# Mutations in an antibody Fv against a SprT-like domain protein

The starting design was an antibody Fv modelled against helices and loops of a SprT-like domain protein from Bacilli.

Target: MNLTDYVKEVSLNDFGKPFLHQAIWNKRLRSTGGRFFPKTGHLDFNPKIAKEFGPHIFRQTVRHELCHYHLFFEGRGYQHKDKDFKTLLEAVDGLRYAPKNKR

Starting design: VH: QVQLVQSGAEVKKPGSSVKVSCKASGYTSNEYLLSWVRQAPGQGLEYLGYIVPIEDLTNYNEKFKGRVTITADKSTSTAYMELSSLRSEDTAVYYCARSKFSFLGGFGLEVWGQGTMVTVSS VL: DVVMTQSPLSLPVTLGQPASISCRSSQSLSSSISRNRLNWFQQRPGQSPRRLIYKVSNRDSGVPDRFSGSGSGTDFTLKISRVEAEDVGVYYCMQNVDLPYTFGQGTKLEIK

All structures and changes in binding were computed, and none was checked by experiment. Numbering is sequential along each chain, and binder residues are marked heavy or light.

CDR-H3 lay along target Phe15 to Pro18, pairing backbones with target Phe15 and Gly16 and flanking them with phenylalanines. CDR-H2 covered target Lys8, Glu9, Leu12 and Pro18 to Leu20, while CDR-L1 reached target Asp14, Arg63, Val92 and Asp93. Each design below was made from the best so far, the incumbent, and compared with it.

1. Mutating heavy asparagine 59 to tryptophan, heavy phenylalanine 101 to tyrosine and heavy phenylalanine 103 to serine was predicted to diminish binding sharply. Heavy Asn59 had grazed target Glu9, heavy Phe101 had covered target Leu12, Gly16 and Pro18, and heavy Phe103 had rested against target Lys17, His70, Glu74 and Leu88. No reliable pose emerged. Losing the last ring was a plausible cause, but was not isolated.

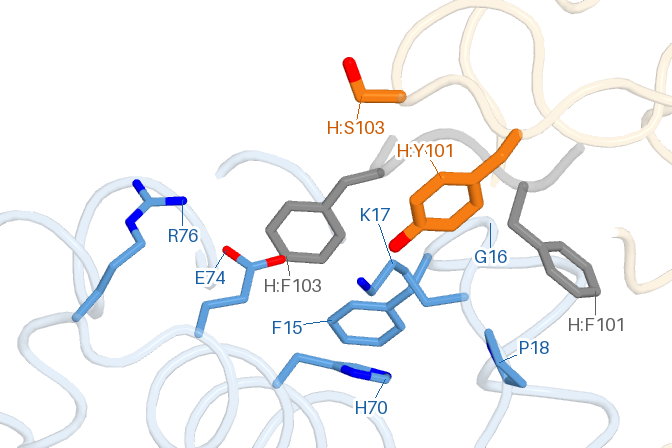
Heavy phenylalanine 101 to tyrosine and phenylalanine 103 to serine on the earlier pose, with old side chains gray, new ones orange and target residues, including Pro18 and His70, blue. In every panel, a dashed line is a polar contact in that particular model; only those that persist from model to model count as bonds in the text.

2. Light serine 32 to arginine was predicted to be harmless, with no clear gain. The serine had made no lasting contact, whereas the arginine formed a salt bridge with target Asp93. That charge pair may have only repaid the cost of shedding water. The starting design remained the incumbent.

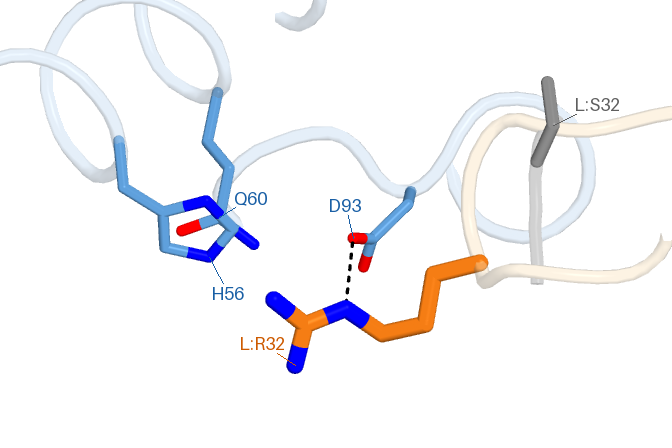
Light serine 32 to arginine near target Asp93, with the old binder overlaid on the new pose.

3. A large predicted loss followed heavy serine 102 to tyrosine, heavy leucine 104 to tryptophan and light isoleucine 33 to methionine. Heavy Ser102 and Leu104 had made the backbone hydrogen bonds to target Gly16 and Phe15, and light Ile33 had sat by target Val92. The design could not be placed confidently; bulky rings may have crowded the paired backbones.

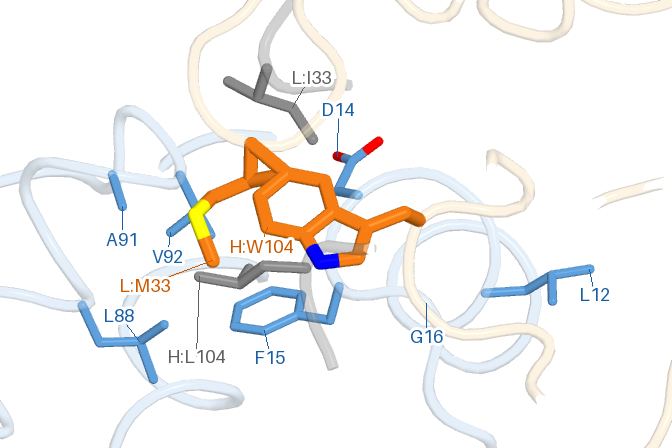
Light isoleucine 33 to methionine and heavy leucine 104 to tryptophan on the earlier pose, near target Phe15, Leu88 and Val92.

4. Light isoleucine 33 to leucine, light valine 97 to proline and light aspartate 98 to serine were together predicted to boost binding. The leucine kept the isoleucine's partners, and neither CDR-L3 position engaged the target steadily before or after. Elsewhere, heavy Val52 and Glu55 met target Leu12 as heavy Leu33 left it, and heavy Leu57 reached target Asp5, though some packing on target Gly16 and Pro18 went. The benefit may have been indirect, and no single mutation could be credited. This design became the incumbent.

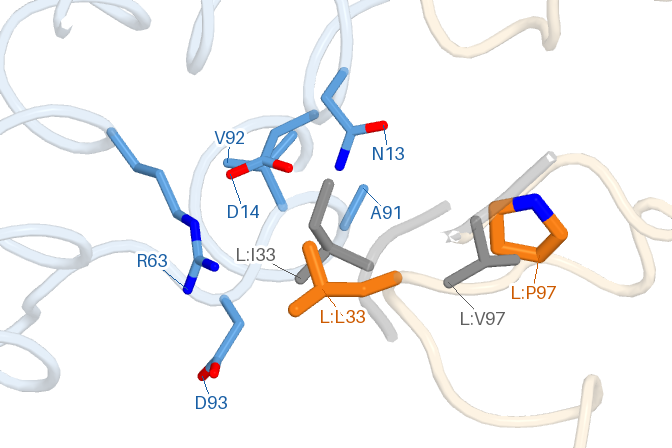
Light isoleucine 33 to leucine and valine 97 to proline, with target Asp14, Arg63 and Val92.

5. On this background, light serine 32 to arginine was predicted to be helpful. The serine had only brushed target Ala91 and Asp93. The arginine packed against both, formed salt bridges with target Glu90 and Asp93, and hydrogen-bonded to the target Glu90 backbone, while light Leu33 left target Asp14. Spanning both acids with one long, positive side chain probably explained the difference from design 2. The mutation was carried forward.

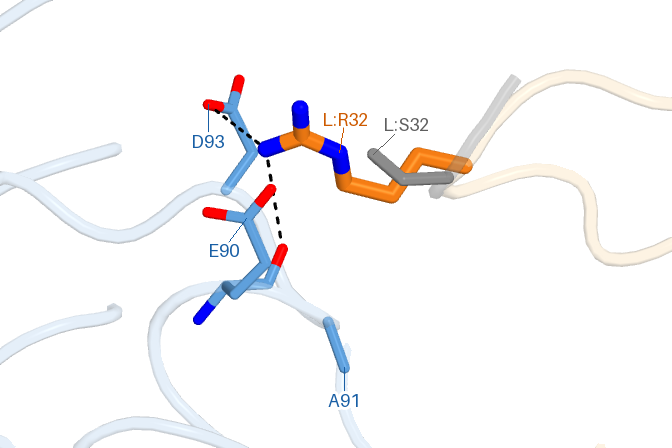
Light serine 32 to arginine, with target Glu90, Ala91 and Asp93.

6. Heavy glutamate 31 to asparagine, heavy glycine 108 to lysine and light serine 31 to glycine were predicted to be very harmful. None of the original residues had held a steady contact, and no dependable pose was found, so contacts offered no explanation.

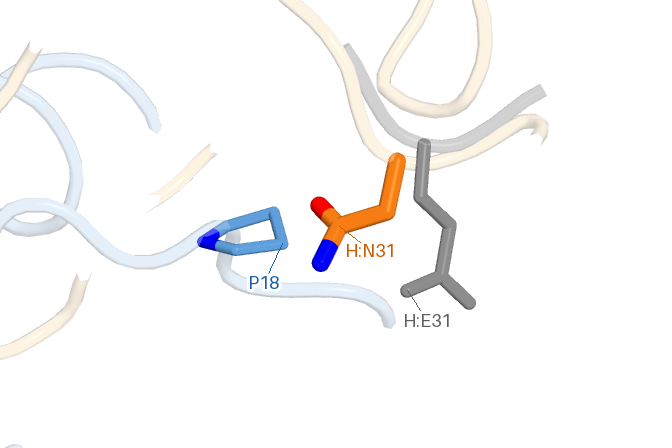
Heavy glutamate 31 to asparagine on the earlier pose, near target Pro18.

7. Alone, heavy glutamate 31 to asparagine gave a large predicted loss, again without a trustworthy pose. It could therefore have accounted for design 6. Although it lacked a stable target partner, the glutamate may have mattered through its charge or by shaping CDR-H1.

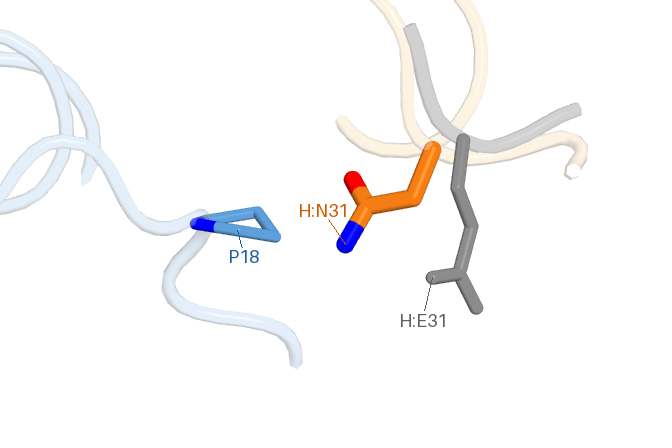
Target Pro18 and heavy glutamate 31 to asparagine, overlaid on the earlier pose.

8. Heavy glutamate 55 to valine, heavy lysine 100 to serine and light serine 34 to glycine were predicted to diminish binding greatly. Of these positions, only heavy 55 steadily touched the target. Valine kept the backbone hydrogen bond to target Lys8 and traded target Pro18 for Leu20, but had no carboxylate to bond with the target Phe19 backbone. Light Arg32 also lost target Glu90. Either loss could have contributed.

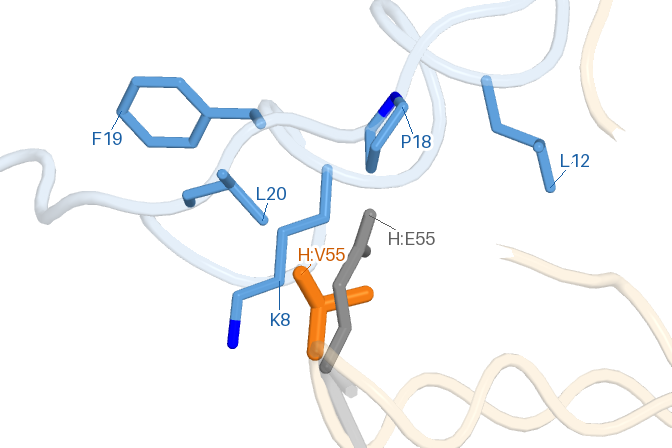
Heavy glutamate 55 to valine, with target Lys8, Pro18, Phe19 and Leu20.

9. Light asparagine 96 to arginine was predicted to be harmful. The asparagine had no regular partner, and the arginine merely skimmed target Leu12 and Asn13. Some packing was gained elsewhere, but heavy Leu57 left target Asp5. A bulky charge with no salt bridge to the target may have been costly.

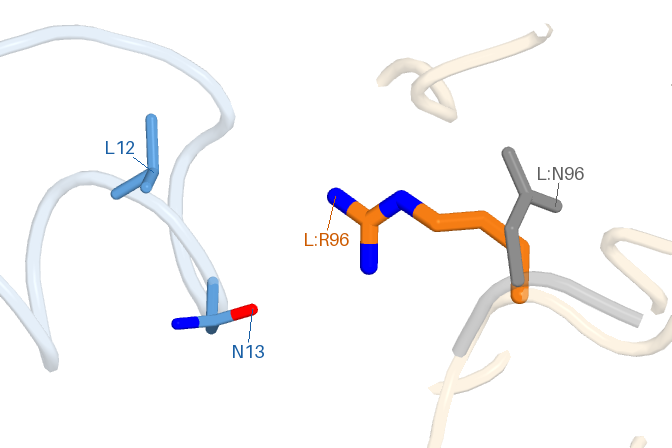
Light asparagine 96 to arginine beside target Leu12 and Asn13.

10. Heavy tyrosine 50 to asparagine, heavy leucine 104 to isoleucine and light arginine 37 to threonine brought a steep predicted loss. Heavy Tyr50 and light Arg37 had made only glancing contacts, whereas heavy Leu104 had bonded to target Phe15 and leaned on target Leu88. Isoleucine's branching near the backbone might have disturbed this, but the pose was too uncertain to tell.

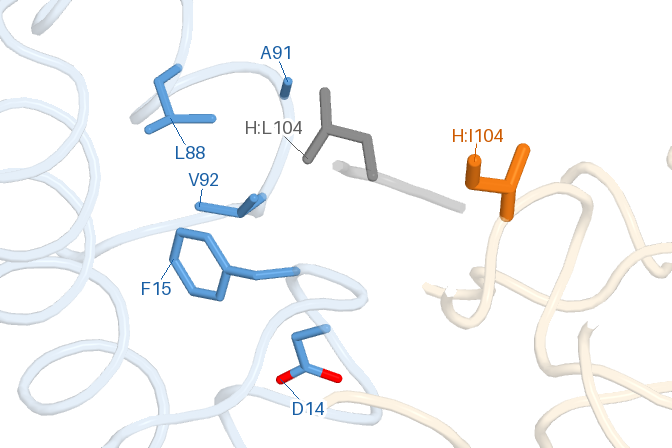
Heavy leucine 104 to isoleucine on the earlier pose, near target Phe15 and Leu88.

11. Heavy glutamate 55 to aspartate, heavy phenylalanine 103 to proline and heavy leucine 104 to tyrosine were predicted to be severely harmful. The shorter aspartate lost target Pro18 and Phe19, the proline gave up target Lys17, His70 and Leu88, and the tyrosine kept its backbone bond but moved from target Leu88 to Ala91. The pose shifted, and hydrogen bonds broke between heavy Ser102 and target Gly16 and between light Arg35 and target Asp14. Proline may have distorted CDR-H3.

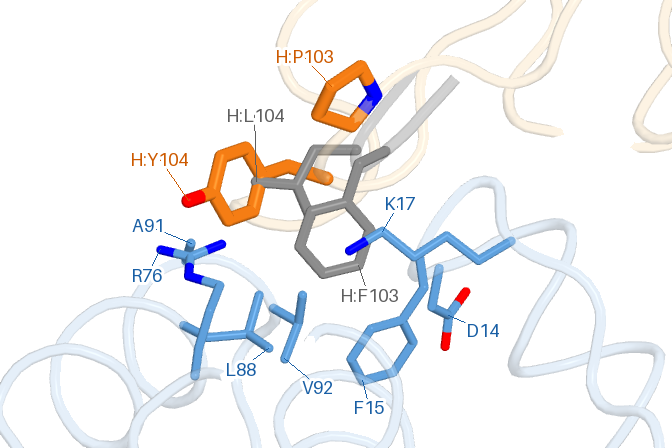
Heavy leucine 104 to tyrosine and phenylalanine 103 to proline, with target Phe15, Lys17, Leu88 and Ala91.

12. Heavy leucine 104 to phenylalanine, heavy phenylalanine 107 to leucine and light leucine 33 back to isoleucine were predicted to diminish binding substantially. Heavy Phe104 added target Ala91 and Val92, and light Ile33 added target Asp14 and Arg63. However, heavy Leu107 lost target Gly16, heavy Leu57 lost target Asp5, and light Arg35 lost its bond to target Asp14. The extra packing apparently did not compensate.

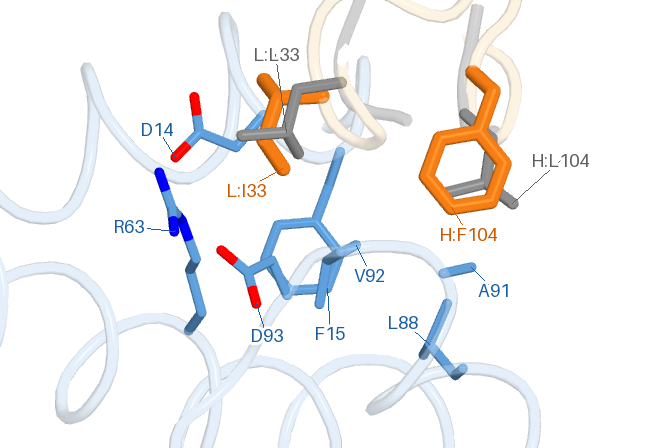
Heavy leucine 104 to phenylalanine and light leucine 33 to isoleucine, with target Asp14, Leu88 and Val92.

13. Light proline 100 to lysine left predicted binding essentially unchanged. Neither residue held a target contact. Heavy Ile54 regained target Pro18, while heavy Val52 left target Leu12 and heavy Glu55 left target Lys8, suggesting some slack in CDR-H2. The mutation was not kept.

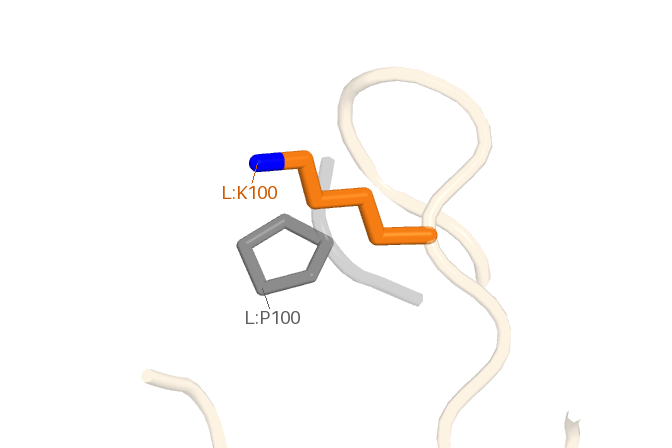
Light proline 100 to lysine, with no target residue near enough to draw.

14. Heavy leucine 104 to arginine produced a large predicted loss. The leucine had paired backbones with target Phe15 and nestled against target Leu88; with arginine, no convincing pose remained. This nonpolar patch probably could not accommodate a long, charged side chain.

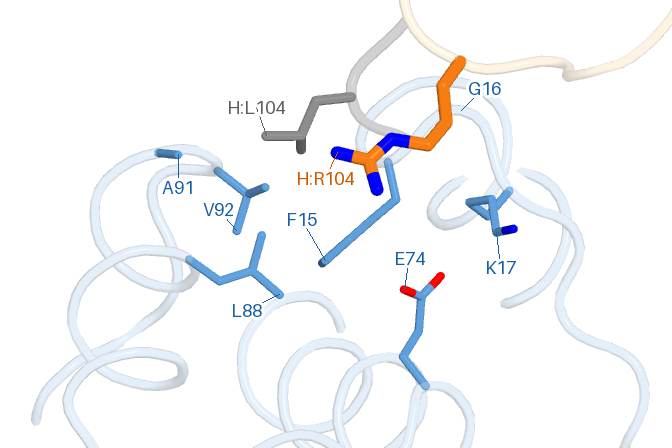
Heavy leucine 104 to arginine on the earlier pose, near target Phe15, Leu88 and Val92.

15. Heavy lysine 100 to serine was predicted to diminish binding, though less than in combination in design 8. Neither residue touched the target consistently, and the only contact lost was between heavy Leu57 and target Asp5. The lysine may have supported CDR-H3 indirectly.

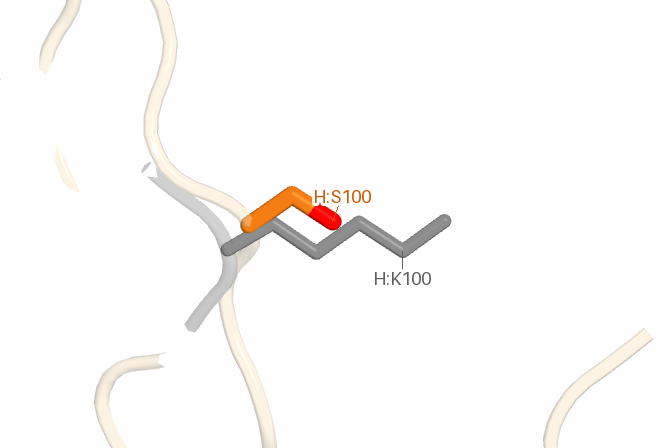
Heavy lysine 100 to serine, with no target residue within drawing range.

Design 5 was the best overall, a large predicted gain over the start, with a moderately confident interface. Its mutations were all in the light chain: serine 32 to arginine, isoleucine 33 to leucine, valine 97 to proline and aspartate 98 to serine.

Final design: VH: QVQLVQSGAEVKKPGSSVKVSCKASGYTSNEYLLSWVRQAPGQGLEYLGYIVPIEDLTNYNEKFKGRVTITADKSTSTAYMELSSLRSEDTAVYYCARSKFSFLGGFGLEVWGQGTMVTVSS VL: DVVMTQSPLSLPVTLGQPASISCRSSQSLSSRLSRNRLNWFQQRPGQSPRRLIYKVSNRDSGVPDRFSGSGSGTDFTLKISRVEAEDVGVYYCMQNPSLPYTFGQGTKLEIK

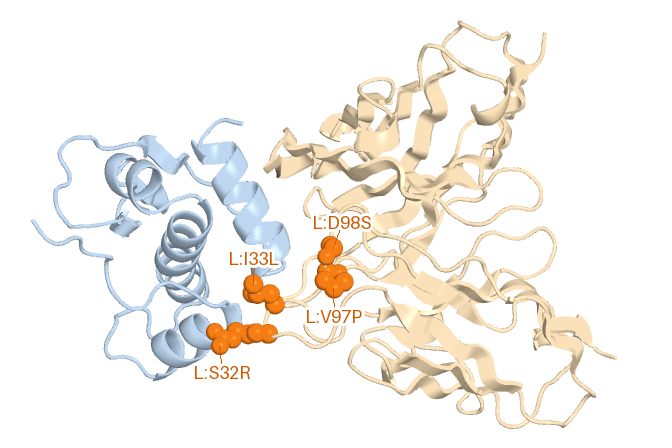
The final complex, with the target pale blue, the binder pale orange and mutated side chains as orange spheres.

The predictions favored an intact CDR-H3: heavy Ser102 and Leu104 pairing backbones with target Gly16 and Phe15, the leucine against target Leu88, and rings at heavy 101, 103 and 107 covering target Leu12, Pro18 and His70. They also favored a glutamate at heavy 55, long enough to reach the target Phe19 backbone, and an arginine at light 32 spanning target Glu90 and Asp93, which helped once light Leu33, Pro97 and Ser98 were present. They disfavored arginine at heavy 104 or light 96, asparagine at heavy 31 and serine at heavy 100. Removing CDR-H3 rings, shortening heavy 55 and placing aromatics at heavy 104 also accompanied predicted losses, but were tested only alongside other mutations.